Side-chain replacements in a minibinder against a thioredoxin-like protein

An arginine stands out on the helical binding site of this target, a thioredoxin-like protein from Bacteroidota. It pairs with an aspartate of the starting minibinder while a phenylalanine and a leucine, also the binder's, lie against it.

Target sequence: MIYSDYQQLFDQILSSPPVDDPYTDPTYWQYTKLNQVRMKRWDKQLILPKELAEAIKSLTSPQHWMIITEPWCGDAAHIIPFLIRLAALNELITYAIQLRDRPPFLINSYLTKGSKSIPKLVVRDQNGSDVFCWGPRPKAAQLLVDHLKASGLGQDDLSTALQQWYNQDKGVSMCQELLTYY

Starting binder sequence: MTPEEYQQAKDRFDELDIEILRHIQRLNRVYQQKKAVPPGSRESRAAAAEMAQILAEKDALLAEFLEVLIAILSDDGSPEGVEEVRAIGRIFNQ

Computed backbone of the complex, before any changes:
Amino acid sequence: MIYSDYQQLFDQILSSPPVDDPYTDPTYWQYTKLNQVRMKRWDKQLILPKELAEAIKSLTSPQHWMIITEPWCGDAAHIIPFLIRLAALNELITYAIQLRDRPPFLINSYLTKGSKSIPKLVVRDQNGSDVFCWGPRPKAAQLLVDHLKASGLGQDDLSTALQQWYNQDKGVSMCQELLTYY
Amino acid sequence: MTPEEYQQAKDRFDELDIEILRHIQRLNRVYQQKKAVPPGSRESRAAAAEMAQILAEKDALLAEFLEVLIAILSDDGSPEGVEEVRAIGRIFNQ
């Protein structure tokens, strides 16, 4: 699906009585609602680093960006808007958003230390071969989470610290990492 | 608004984001407790009442969250963005 379809999926989940898992769980529904507002903020306020923007604009060979996500994923709310804005900079870049838990279950080929961790970016060339993969988090975010977990913080406090980190980082770390592939 | 007021609105947005997240985390803890007891029990009804209270507090925070976002978007001169956020608010208030 394209980004407008993904945004409409949020509207469909949030406007209807939840009938499908995981949205029958009220906490997944509430995370999806929070993520919709987070994404609206980034759709308006995100800033792409000039070096990455110029590298993407200078691409001369086609790329296809496969983006694996779910509406309830908090990391994804801070990442997907940036990926979409970057893809829009060059007509040679096409993309598709896929849900982790729906066919074709592409995440099973792109596990992170054995887990179905999202979001995941898979970049393929015009022949369908993988050029690189990125995700689910910037290294700095993962180091923070690992450090705080080792210090004894519980899962709720880890999640809170991670969301504060995304709000402060503003996509800078992700874009610096992506730049290394261009 | 002034550059300082604009920065304060952005800071308030981030604060509300975290405050709403904390309410959802409380909701999850109470929901897991409710699932662990018999449906219709006294414990189940008490958990349901606590969940309703958490949601009411969260909805008040969400209303401010959307107003702060509208203020940020309005200062930027993006009427389409403002209308999108207002449409989100109308859906949730039905």

That arginine is target R41, and the 94-residue binder meets the surrounding surface with three helices. All structures and binding effects here are computed and would need experimental confirmation. Each candidate is made from the best design so far, called the parent, and compared with it.

1. L62D replaces a leucine in binder helix 2 that rests against target K33. The predicted affinity is improved, and this candidate becomes the parent. D62 forms a salt bridge with K33, and binder I91 gains contact with target D11 and L14. A carboxylate probably suits the lysine better because it complements the positive charge, which leucine cannot do.

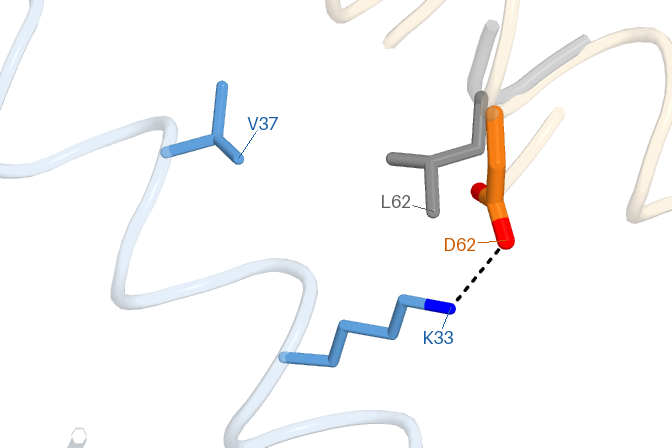
L62D beside target K33 and V37, with the old side chain in gray, the new one in orange and target residues in blue. Throughout, dashed lines are the polar contacts of just the one model drawn; the discussion ignores those that don't recur across predictions.

2. K10Q changes a helix 1 lysine that touches target Q45. No effect on affinity is expected, and the parent stays. Q10 hydrogen-bonds to target R41 and Q45. Such bonds may gain little over those the same groups would make with water.

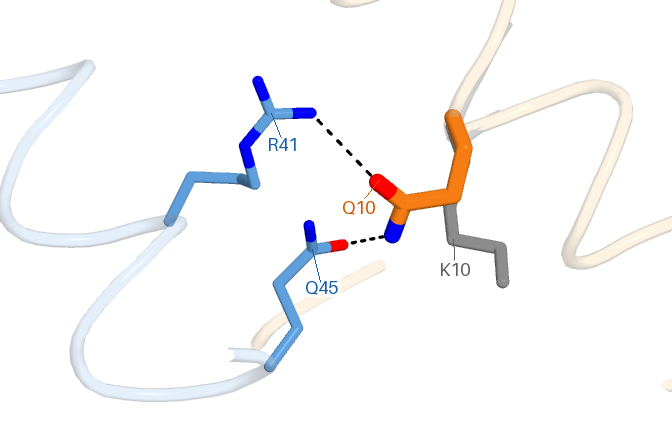
K10Q with target R41 and Q45.

3. K58L replaces a helix 2 lysine that lies along target Q30, hydrogen-bonds to it and sits near target K33. This binder is predicted to bind more avidly than the parent, so K58L is carried forward with L62D. L58 still touches Q30, without the hydrogen bond, and binder D59 gains a salt bridge to K33. Removing a positive charge likely relieves repulsion and lets the target lysine settle between the binder's aspartates.

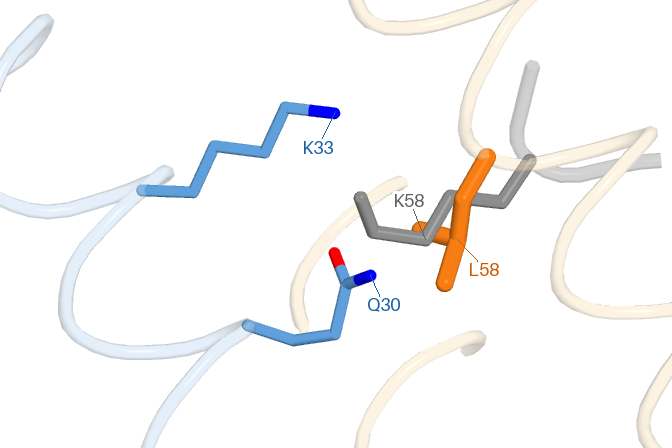
K58L with target Q30 and K33.

4. I18F enlarges a helix 1 side chain that meets target Q163 and Q164. Modelled affinity is essentially unaltered, so I18 is kept. The phenylalanine touches T160 and Q164, apparently exchanging one polar neighbour for another with no net benefit.

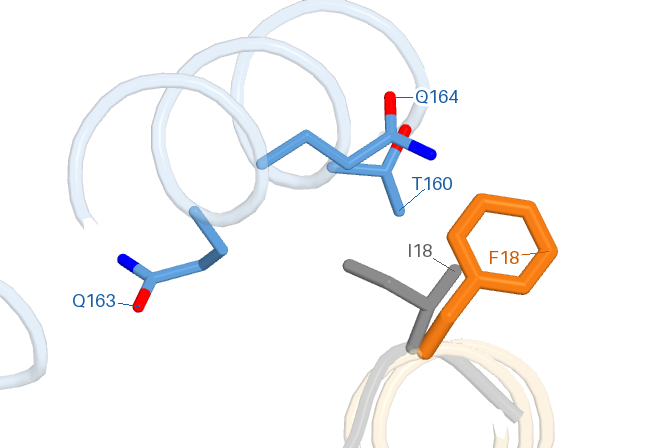
I18F with target T160, Q163 and Q164.

5. F65M replaces a helix 2 ring that lies against target L34 and V37. The computed effect on affinity is detrimental, and the parent keeps F65. Methionine reaches V37 but not L34. Contacts also shift elsewhere: among other changes, binder D76 gains a salt bridge to target K44, while binder R22 loses its bridge to target D157. The broad, rigid ring probably covers this hydrophobic patch better than a flexible chain does, though the distant shifts may contribute.

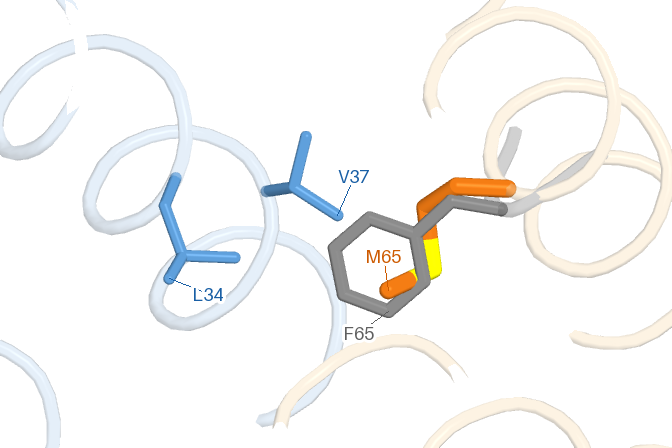
F65M with target L34 and V37.

6. R29H changes a helix 1 arginine that forms a salt bridge with target D156. The candidate is expected to bind about as avidly as the parent and is set aside. H29 hydrogen-bonds to the same aspartate, which may make up for the lost charge pair.

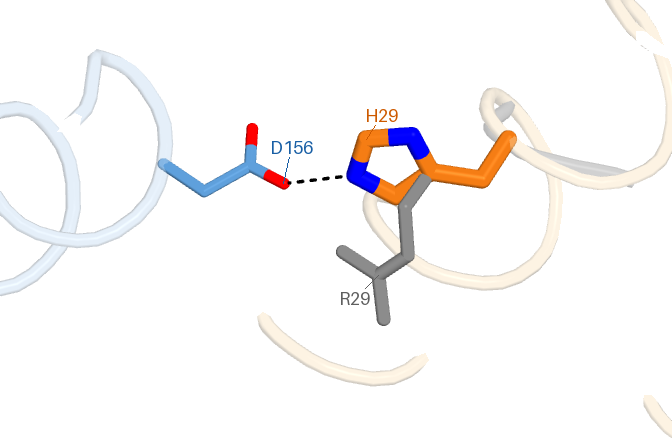
R29H with target D156.

7. M51Y replaces a helix 2 methionine that only grazes target P26. Predicted affinity stays in the same class, and M51 remains. Tyrosine sits against P26 and binder I91 reaches target S15, but binder L27, Y31 and L58 lose contact with target P26, D25 and Q30, respectively. The gains and losses plausibly cancel.

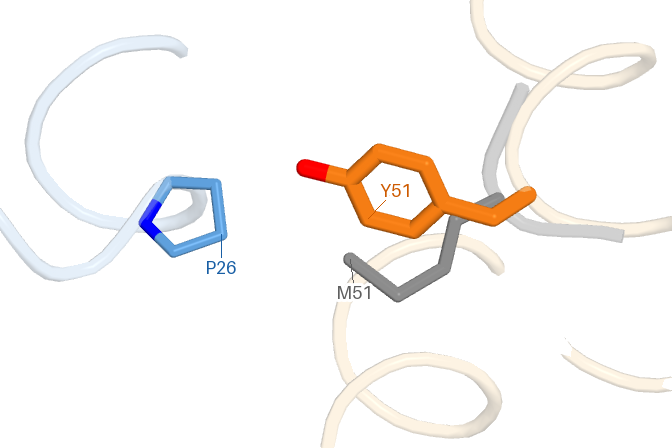
M51Y with target P26.

8. D76H changes a helix 2 aspartate that hydrogen-bonds to target Q45. The expected effect on affinity is negligible, leaving the parent in place. Histidine finds no lasting partner on the target, which suggests that the original bond contributes little.

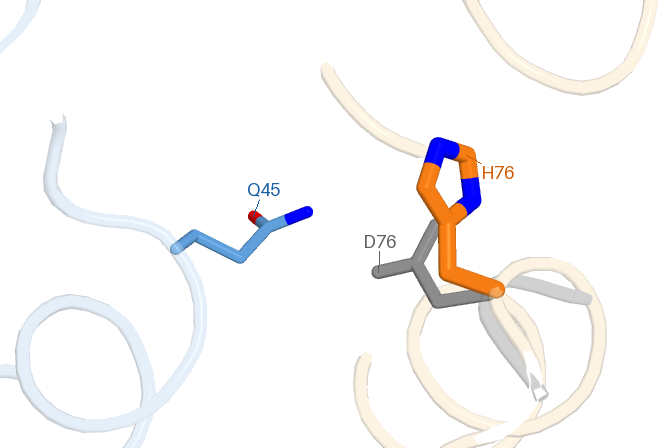
D76H with target Q45.

9. Y31W enlarges a ring in binder helix 1 that rests on target D25 and P26. By prediction, this binder should hold the target as avidly as the parent, so the tyrosine stays. Tryptophan keeps only the P26 contact, and its extra surface seems to go unused.

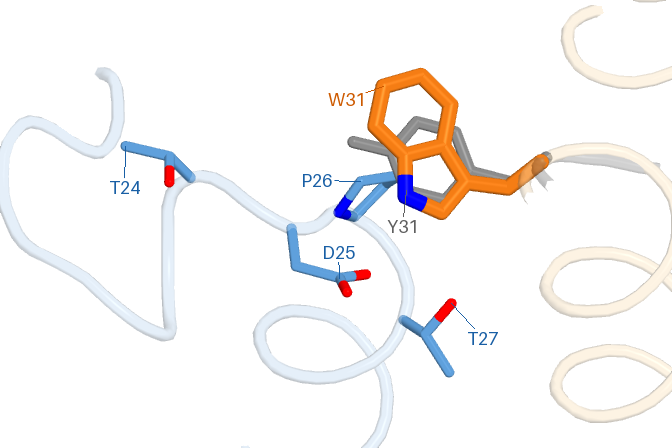
Binder Y31W with target T24, D25, P26 and T27.

10. Y6N shortens a helix 1 side chain that hydrogen-bonds to target Q45. Computed affinity is about unchanged, and the replacement is dropped. N6 makes no persistent target contact, while binder L73 comes to touch Q45. Either the lost bond matters little or the new contact offsets it.

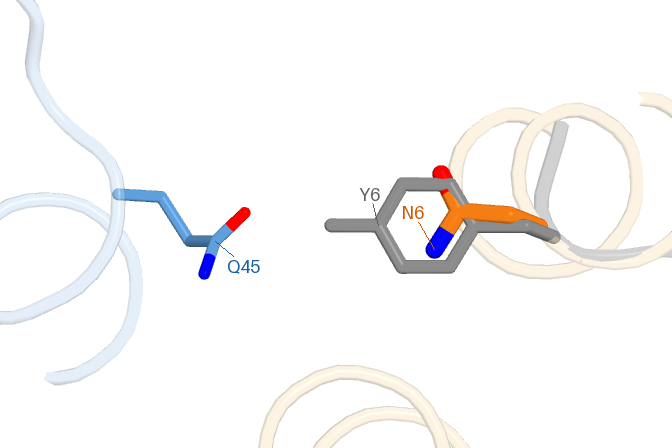
Y6N with target Q45.

11. F92R replaces a helix 3 phenylalanine that leans on target K33 and V37. No appreciable effect on affinity is predicted, so F92 stays. Arginine lies along K33 and hydrogen-bonds to its backbone and to target Q36, but brings a positive charge close to that lysine. Binder V85 gains contact with target K40, and binder I91 loses target L14. Repulsion may cancel what the hydrogen bonds offer.

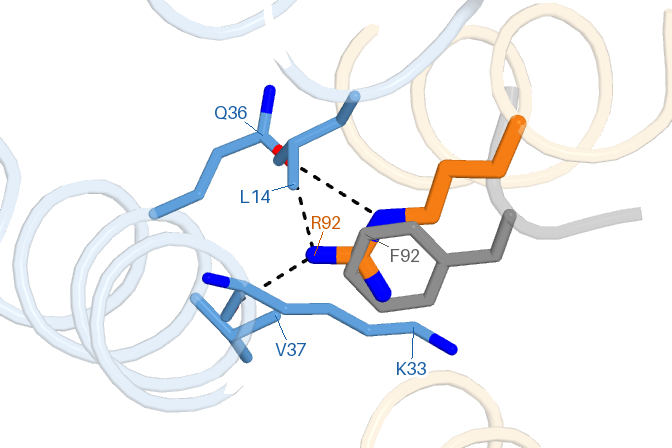
F92R with target L14, K33, Q36 and V37.

12. Y31G removes the binder side chain that covers target D25 and P26. The candidate is expected to bind about as avidly as the parent, which is retained. Glycine has no stable contact with the target. Taken with Y31W, this suggests that a ring at this end of helix 1 adds little.

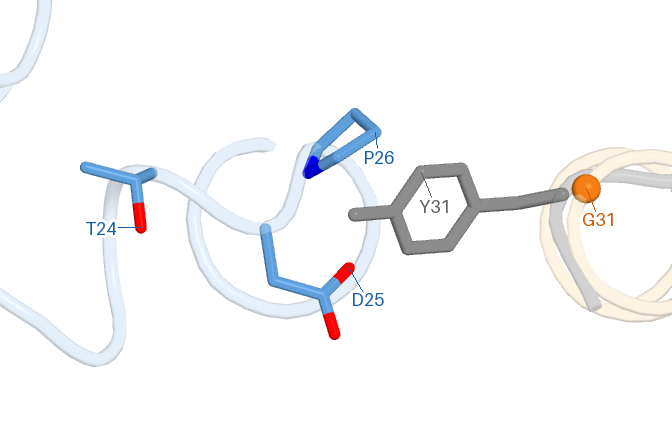
Binder Y31G with target T24, D25 and P26.

13. F13V shrinks a helix 1 residue that touches target V37 and R41. The predicted affinity class is unaltered, and F13 is kept. Valine reaches only R41, and binder L69 loses contact with target K40. The smaller residue may be tolerated because other binder side chains, including F65 and L66, still cover V37.

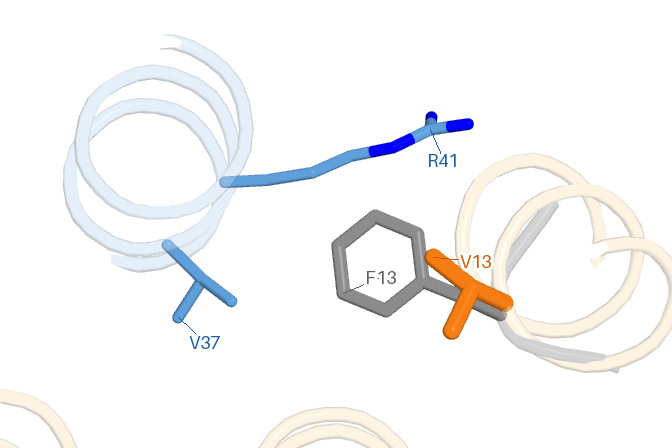
F13V with target V37 and R41.

14. R22Q replaces a helix 1 arginine that pairs with target D157 and both touches and hydrogen-bonds to target T160. No real effect on affinity is expected, and the parent stands. Glutamine merely brushes T160. The contacts do not explain why these losses cost so little.

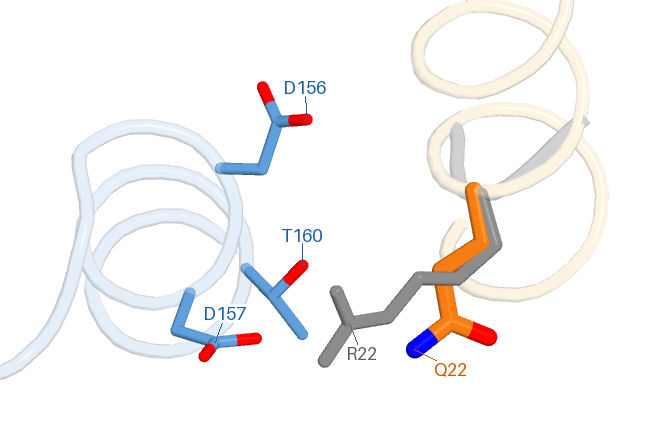
R22Q with target D156, D157 and T160.

15. Q25L changes a helix 1 glutamine that lies against target D156 and hydrogen-bonds to its backbone and to target T160. This binder is modelled to bind about as avidly as the parent and is not adopted. Leucine contacts target D156 and S159, while binder R22 loses its salt bridge to target D157. New packing may roughly balance the lost polar interactions.

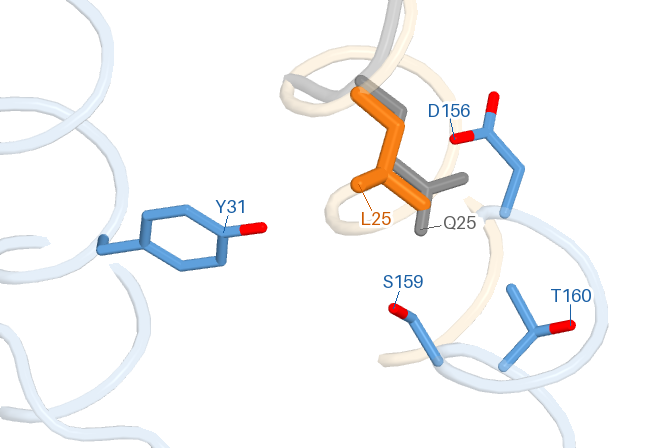
Q25L with target Y31, D156, S159 and T160.

16. D14G removes a helix 1 carboxylate that forms a salt bridge with target R41, from a residue that also touches target N167. Predicted affinity is about the same, so D14 stays. Glycine keeps only a faint contact with N167. The salt bridge may be worth little once the cost of drawing its charges out of water is paid.

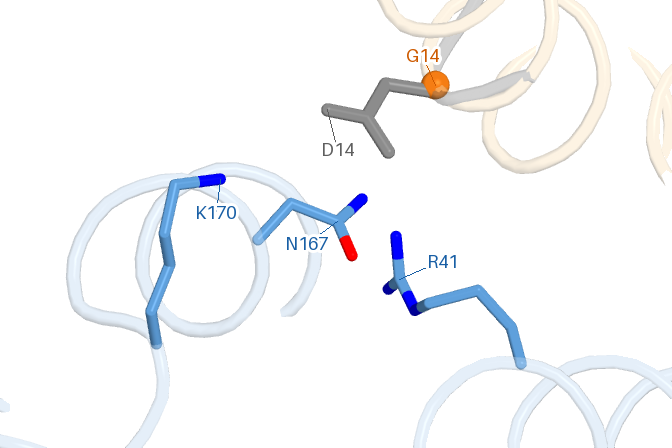
D14G with target R41, N167 and K170.

The best design overall is candidate 3, which carries L62D+K58L. It is predicted to bind far better than the starting design, and its interface is modelled with confidence.

Final binder sequence: MTPEEYQQAKDRFDELDIEILRHIQRLNRVYQQKKAVPPGSRESRAAAAEMAQILAELDALDAEFLEVLIAILSDDGSPEGVEEVRAIGRIFNQ

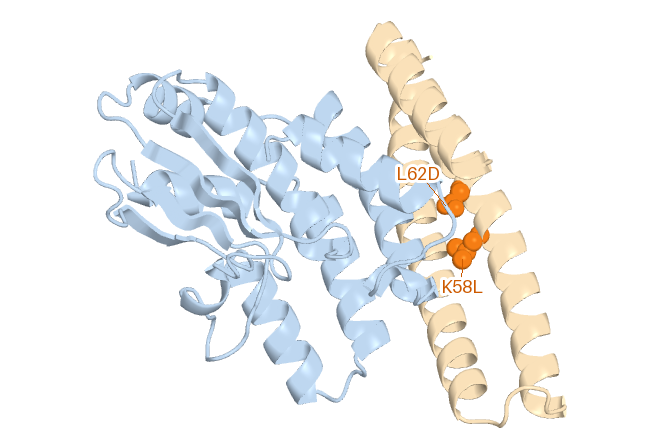
The final complex, with the target in pale blue, the binder in pale orange and the side chains changed by L62D+K58L as orange spheres.

Against this target, the predictions favor a helix 2 that complements target K33. That means an acidic side chain at binder position 62, supported by D59, and an uncharged one such as leucine at position 58, beside target Q30. They also favor phenylalanine over methionine at position 65, where the ring spans target L34 and V37. Binder I20, L21, I24 and L66 supply further nonpolar contact, and binder D17 and E84 pair with basic target residues, although no candidate tests these positions.

Binder positions 6, 10, 13, 14, 18, 22, 25, 29, 31, 51, 76 and 92 accept the replacements tried, one at a time, with little predicted change, so a hydrogen bond or salt bridge in a model does not by itself show that a position matters. The predictions favor keeping the hydrophobic patch at target L34 and V37 covered, and avoiding a lysine at binder position 58, where its charge sits close to that of target K33.